A binder for this site on an XRE family transcriptional regulator has to cover a chemically mixed surface. Arginine, lysine and glutamate sit among polar amides and small nonpolar patches, spread over helices and loops. Polar groups give up water when they are buried and need partners in return, while nonpolar ones need a close fit. All structures and binding effects described here are predicted by computation, and none has been measured.

The target sequence is: MVKSPEHPTSFAHRLRWARERAGLTQLELGVRAGLEPKVAAPRINQYENGVHEPRVETAQALADALGIPPAFLYTTDEELAGLLLVWADLESDERRKLLKSAEAQLKSQKAKKRASRSTKSSAKKAAKKSA

The starting design, a 94-residue minibinder, is: SLIEDLKEDLKSLKKAFLKGGGDSEEYRKLIKKVEKSYSDTLKSMSAEELFNIVKSIAKEFGIKFSKDEIKDMADLLKDNPGDAFQALIVLIAQ

This is the structural model for those sequences.
Amino acid sequence: MVKSPEHPTSFAHRLRWARERAGLTQLELGVRAGLEPKVAAPRINQYENGVHEPRVETAQALADALGIPPAFLYTTDEELAGLLLVWADLESDERRKLLKSAEAQLKSQKAKKRASRSTKSSAKKAAKKSA
Amino acid sequence: SLIEDLKEDLKSLKKAFLKGGGDSEEYRKLIKKVEKSYSDTLKSMSAEELFNIVKSIAKEFGIKFSKDEIKDMADLLKDNPGDAFQALIVLIAQ
């Protein structure tokens, strides 16, 4: 694993990664995103080298051409990036089930934290009483 | 000469591209061979040398580039020769 949490992935790196994952050349990506063929490949090369970041409309077109959520290109959170890729490939029903499951997990986590704080409070109260 | 050899290889790539398209086995094999033949040399070249190569290719094949477009293609030629060759062939074949 080349990446670590201390090296947040730039827009440029995520774009190159997603393009290579999709098996597209810089020309193919640029043309699919609506760039003119004459400038498409050099323009994608500039984005992937961090010369400049595209305007939001172009970034959305790139994400659409790659079949990924635009948010993938912007997130510095590797776990969220992974989740976004999964989300992109899920059908509507499966997305709904995933969201429902995630909401249930969050509810369970909150109840667990509340119960843990209550247990610690009771233990502290009991310890104080015996002292 | 490097430039004249490259121009002859681009002519061969153009012929393969027009015959079977960019997905044909003949074109894919040839572009990979051409990339391998030139990649190390191109990556070692100066920005001025690469600019002049792209300018010469554009004149040979009738591609109308602005000065900035020549520079951007020259940067691509250095950074990713295979993608540069593919982009040039698509323009040459038009």

The binder meets the target with its fourth and fifth helices and the loops nearby. Each trial mutates the baseline, the best design so far, and is compared with it.

Trial 1, Phe65Met/Leu91Gly, ranks far lower than the starting design. The binder's Phe65, in a loop, and Leu91, in helix 5, both lie against the target's Lys38, and the variant has no reliable predicted pose. Lysine has a long hydrocarbon stem, and trading a ring for a flexible chain while deleting the leucine side chain may leave it poorly covered.

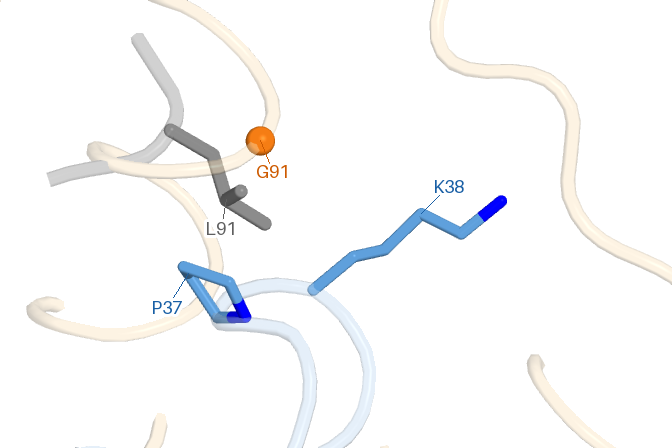
Leu91Gly near the target's Pro37 and Lys38, with the old side chain gray, the new residue orange and target residues blue. Only one of the repeated predictions is pictured each time, with dashes for its possible hydrogen bonds; the text goes by what most predictions agree on, which may be fewer bonds.

Leu76Arg/Leu91Ile, in trial 2, also ranks far lower. Leu76, in helix 4, rests on the target's Ala41, Pro42 and Asn45, a patch with no acid to compensate a buried arginine. That mismatch could explain why no dependable pose emerges, although the altered branching at 91 may contribute.

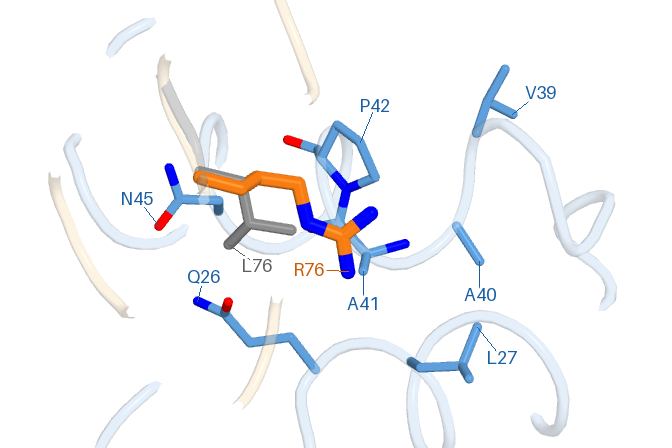
Leu76Arg, laid onto the baseline pose, near the target's Ala41, Pro42 and Asn45.

With Asp83Glu/Gln86Met, trial 3 ranks higher and becomes the baseline. Both positions are in helix 5. Glu83 does what the aspartate did: it forms a salt bridge with the target's Arg19, packs against Thr25 and Gln26, and hydrogen-bonds to the Gln26 backbone. Met86 gives up glutamine's hydrogen bond to Thr25 but still packs there. The longer acid may reach its partners more comfortably, or methionine may be cheaper to bury; the trial cannot separate the two.

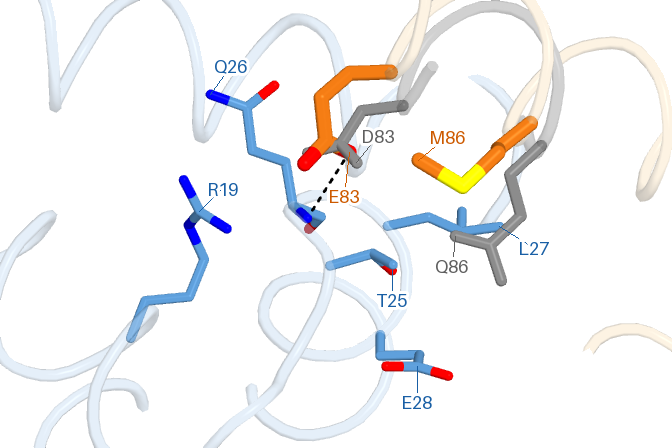
Asp83Glu/Gln86Met beside the target's Arg19, Thr25 and Gln26.

Trial 4 makes Phe17Tyr/Asn80Gln and ranks higher again, so both mutations are carried forward. Position 17, in helix 1, has no lasting target contact with either ring. In the loop after helix 4, Asn80 hydrogen-bonded to the target's Asn45, whereas Gln80 only grazes Arg16, Gln26 and Asn45. These contacts do not explain the gain.

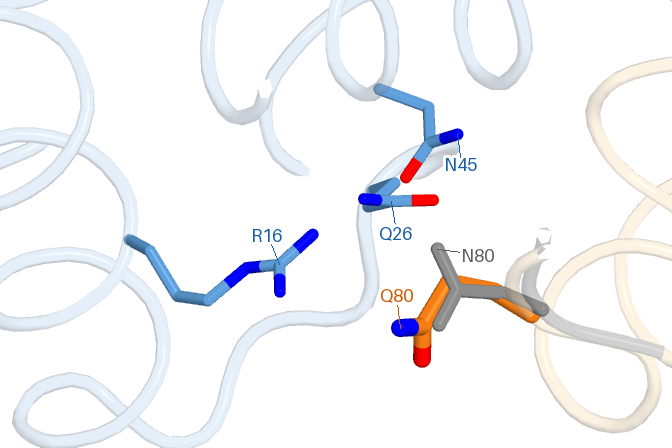
Asn80Gln near the target's Arg16, Gln26 and Asn45.

Asp79Phe/Gln80Gly/Leu91Val leaves trial 5 ranking far lower. Asp79, in helix 4, hydrogen-bonds to the target's Asn45 and Asn49, which phenylalanine cannot do, and the ring merely brushes Asn45. Gly80 loses touch with the target. Leu91 covers both Pro37 and Lys38 in this baseline, but the shorter valine reaches only Lys38. The Glu83 salt bridge to Arg19 disappears too, so the cost may be spread across the interface.

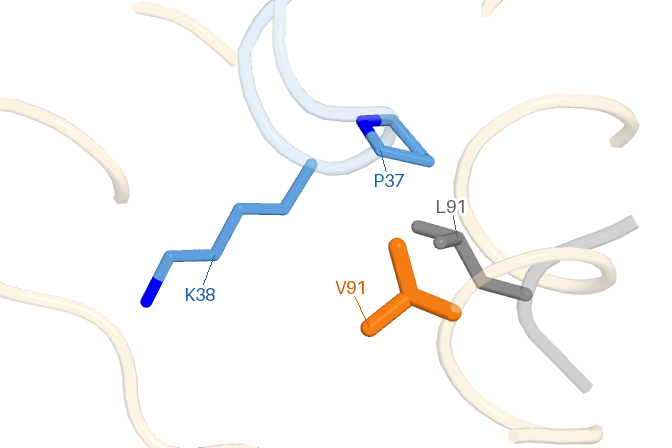
Leu91Val beside the target's Pro37 and Lys38.

Trial 6, Phe65Tyr/Leu76Tyr/Ala87Glu, ranks far below the baseline, and its placement is uncertain. It adds a hydroxyl to the ring on the target's Lys38 and puts a bulky ring where Leu76 fits against Ala41 and Pro42. It also places a charge at 87, in helix 5, where alanine lightly touches Leu27 and Ala41. Crowding or burial of polar groups could be responsible.

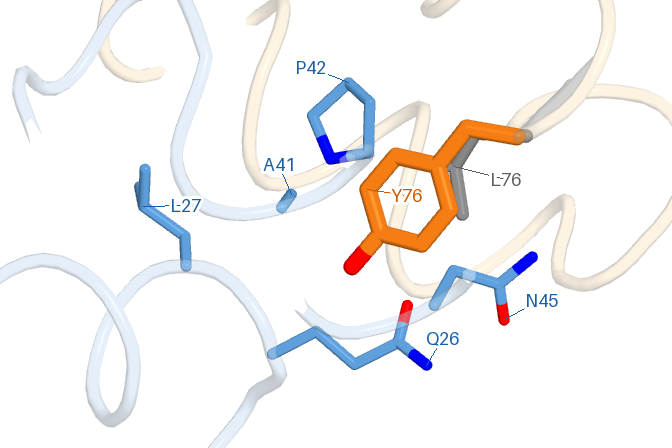
Leu76Tyr, laid onto the baseline pose, near the target's Ala41, Pro42 and Asn45.

Glu69Arg/Glu83Phe ranks far lower in trial 7. The binder's Glu69, in helix 4, pairs with the target's Lys38 and packs on Val39, while Glu83 pairs with Arg19. One acid becomes a positive charge facing lysine and the other a nonpolar ring. Losing both pairings plausibly explains why the model finds no convincing pose.

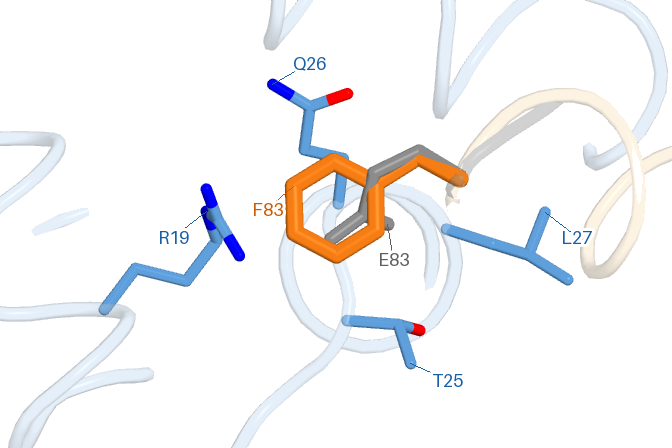
Glu83Phe, laid onto the baseline pose, near the target's Arg19, Thr25 and Gln26.

Trial 8 tries Glu69Lys/Glu83Leu, and the design ranks far lower. This time the binder settles in a different pose, with Lys69 just skimming the target's Gly34 and Leu83 lying against Leu27 and Pro37. Neither salt bridge survives, which suggests that the acids help set the binder's position.

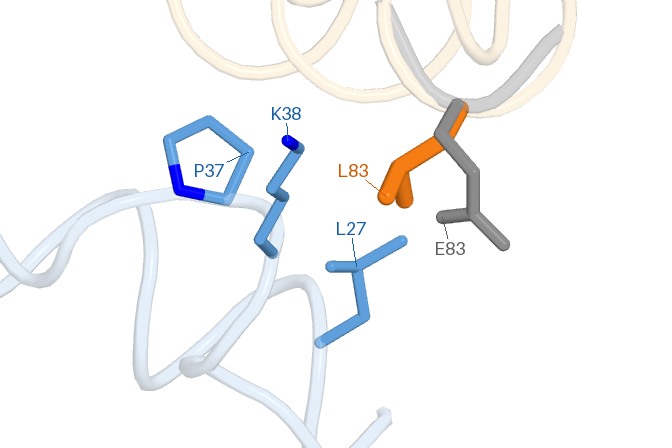
Glu83Leu, with the old binder laid onto the new pose, near the target's Leu27, Pro37 and Lys38.

In trial 9, Ser37Ala/Glu83Asp/Leu91Ile ranks far lower. Binder position 37, in helix 2, makes no steady contact before or after. Asp83 has only a glancing contact with the target's Thr25 and Gln26, without the salt bridge or backbone hydrogen bond, and Ile91 keeps Lys38 but loses Pro37. Aspartate made those polar contacts in the starting design, so its shorter reach is unlikely to be the whole story.

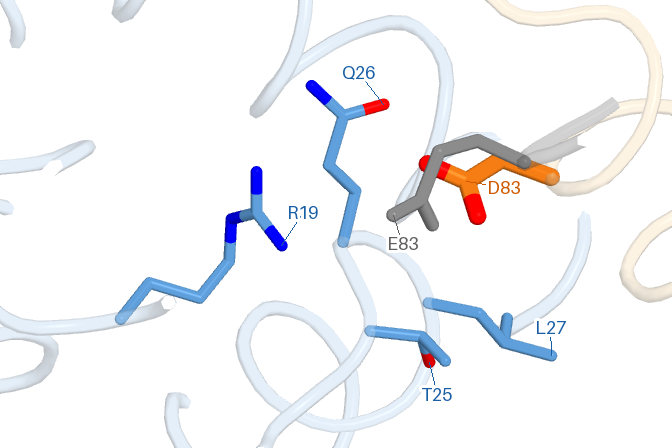
Glu83Asp near the target's Arg19, Thr25 and Gln26.

The Glu69Ile/Gln80Asn/Val90Ala variant of trial 10 ranks far lower, with no trustworthy pose. Isoleucine cannot replace the charge pairing with the target's Lys38, and alanine trims the helix 5 valine that rests on Leu27. Asn80 was compatible with a pose in earlier designs, so the other two mutations are likelier causes.

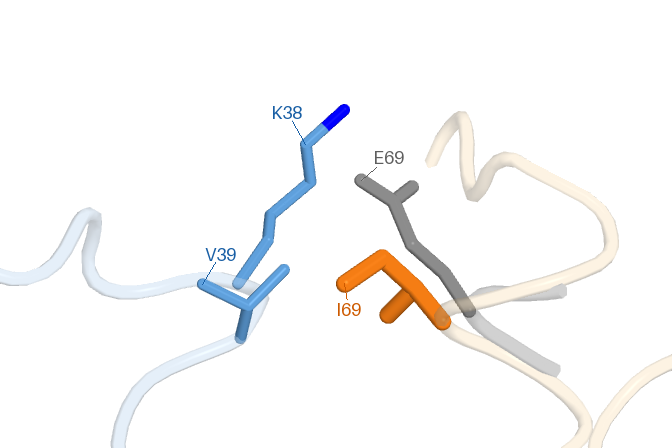
Glu69Ile, laid onto the baseline pose, beside the target's Lys38 and Val39.

Trial 11 pairs Leu76Ala/Glu83Asp and ranks far lower. The binder cannot be placed with confidence. Alanine removes most of the side chain covering the target's Ala41, Pro42 and Asn45, probably leaving a gap, while the acid facing Arg19 is shortened.

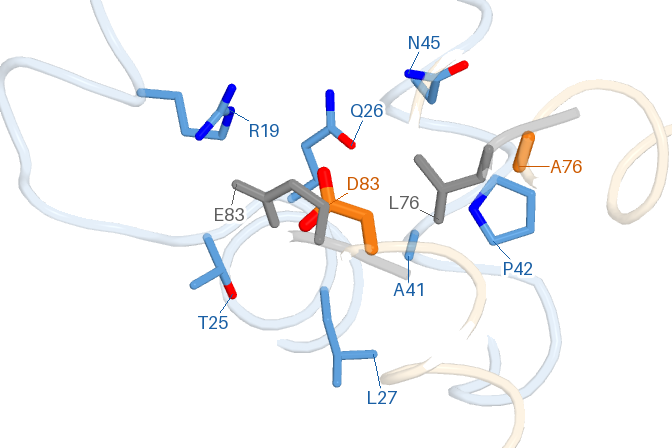
Leu76Ala/Glu83Asp with the target's Arg19, Gln26, Ala41, Pro42 and Asn45.

Leu76Met/Glu83Asp, trial 12, likewise ranks far lower and lacks a reliable pose. Methionine is nonpolar and close to leucine in size, but unbranched and more flexible. Since other designs with Asp83 do find a pose, leucine's shape on the target's Ala41 and Pro42 may matter, though position 76 is not tested alone.

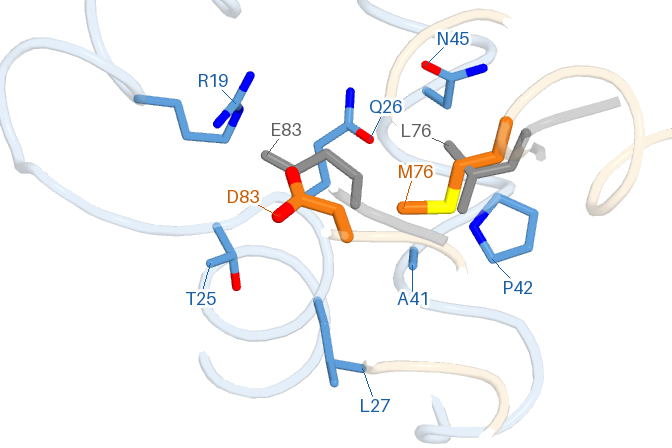
Leu76Met/Glu83Asp with the target's Arg19, Gln26, Ala41, Pro42 and Asn45.

Trial 13, Ser39Lys/Ala87Thr/Gln94Met, ranks higher and is the new baseline. Binder position 39, in helix 2, stays clear of the target, and the terminal residue 94 loses a faint contact with Pro37. Thr87 lightly touches Pro37 and Lys38 as well as alanine's neighbors, Leu27 and Ala41.

The larger changes are elsewhere. The binder's Arg28, in helix 2, gains a salt bridge with the target's Glu28, and Glu83 adds a hydrogen bond to the Leu27 backbone. Meanwhile Glu83 lets go of Arg19, Glu69 leaves Val39, and Val90 leaves Leu27. A small shift in seating may underlie the gain, but no single mutation can be credited.

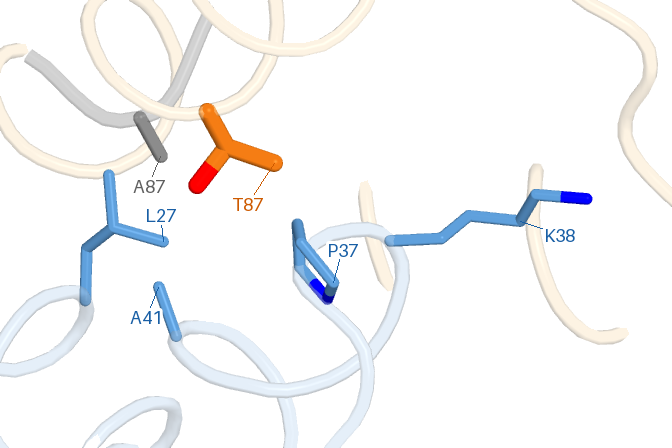
Ala87Thr among the target's Leu27, Pro37, Lys38 and Ala41.

For Arg28Gln/Glu69Arg/Glu83Lys, in trial 14, the ranking is far lower and no firm pose appears. Glutamine removes the charge paired with the target's Glu28, and Arg69 would face the like charge of Lys38. Lysine's side chain also cannot accept hydrogen bonds, as glutamate's can, at the backbone of Gln26 and Leu27.

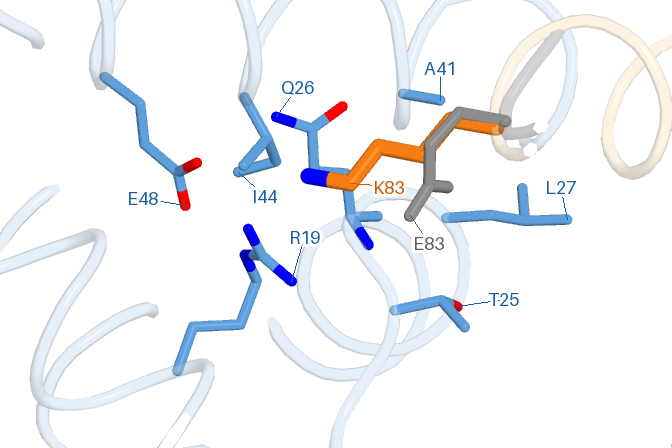
Glu83Lys, laid onto the baseline pose, near the target's Arg19, Thr25, Gln26 and Leu27.

Trial 15 introduces Arg28Tyr/Phe65Leu/Glu83Asp and ranks far lower. Tyr28 loses the salt bridge to the target's Glu28, while Leu65 still lies against Lys38. Asp83 keeps the backbone hydrogen bonds and its packing on Gln26, but no longer packs on Thr25. Elsewhere, the binder's Met73 comes off Pro42 and Leu91 off Pro37. These losses seem to outweigh new packing of Asp79 on Asn45 and Gln80 on Gln26, and the relief of a like-charge approach between the binder's Asp23 and the target's Glu28.

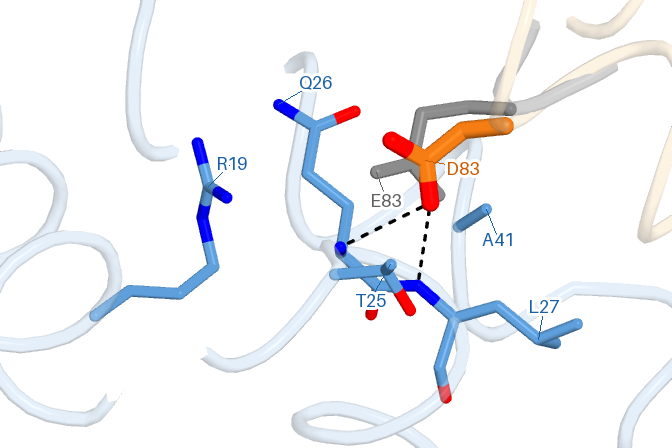
Glu83Asp near the target's Thr25, Gln26 and Leu27.

Arg28Gln/Met86Trp ranks lower in trial 16. Gln28 makes no lasting target contact, so the salt bridge with Glu28 is gone, and the large tryptophan rests on Leu27 where methionine rested on Thr25. Either change could account for the drop.

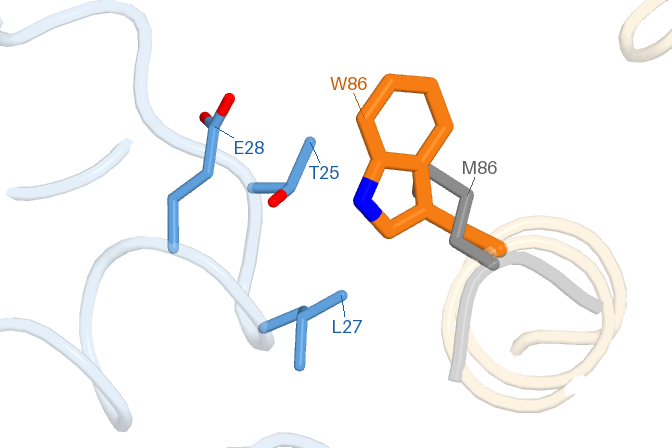
Met86Trp near the target's Thr25, Leu27 and Glu28.

The best design overall is that of trial 13, which ranks far higher than the start and has a confidently predicted interface. It carries Phe17Tyr/Ser39Lys/Asn80Gln/Asp83Glu/Gln86Met/Ala87Thr/Gln94Met.

Its sequence is: SLIEDLKEDLKSLKKAYLKGGGDSEEYRKLIKKVEKSYKDTLKSMSAEELFNIVKSIAKEFGIKFSKDEIKDMADLLKDQPGEAFMTLIVLIAM

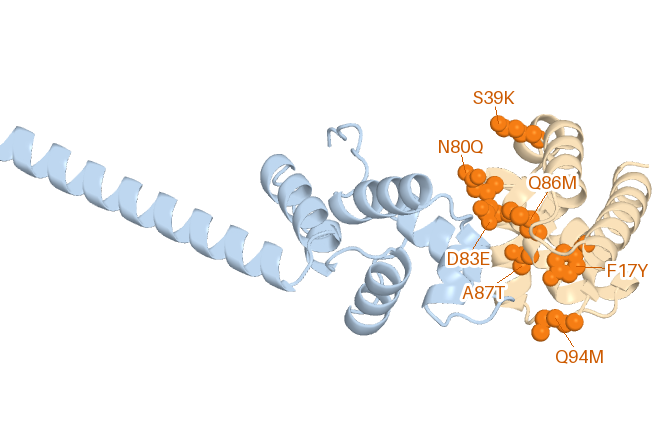
The whole final complex, with the target pale blue, the binder pale orange and side chains that differ from the start as orange spheres.

The predictions favor a binder that surrounds the target's Lys38, with Glu69 meeting its charge, Phe65 and Leu91 packing against it, and the backbone of Lys64 hydrogen-bonding to it. Leucine at 91 also covers Pro37. Along helix 4, they favor leucine at 76 on Ala41, Pro42 and Asn45, with Met73 beside it on Pro42, and Asp72 and Asp79 bonding to the amides of Gln46, Asn45 and Asn49. At the target's Thr25 to Glu28, they favor glutamate at 83 for backbone hydrogen bonds, methionine at 86 for packing, and arginine at binder position 28 for a salt bridge. The pairing with Arg19 appears dispensable.

They disfavor positive or nonpolar residues at 69 and 83, a bulky, charged, tiny or more flexible replacement for Leu76, and a smaller or differently branched residue at 91. Every trial changes several positions together, so each of these preferences is an inference from combinations.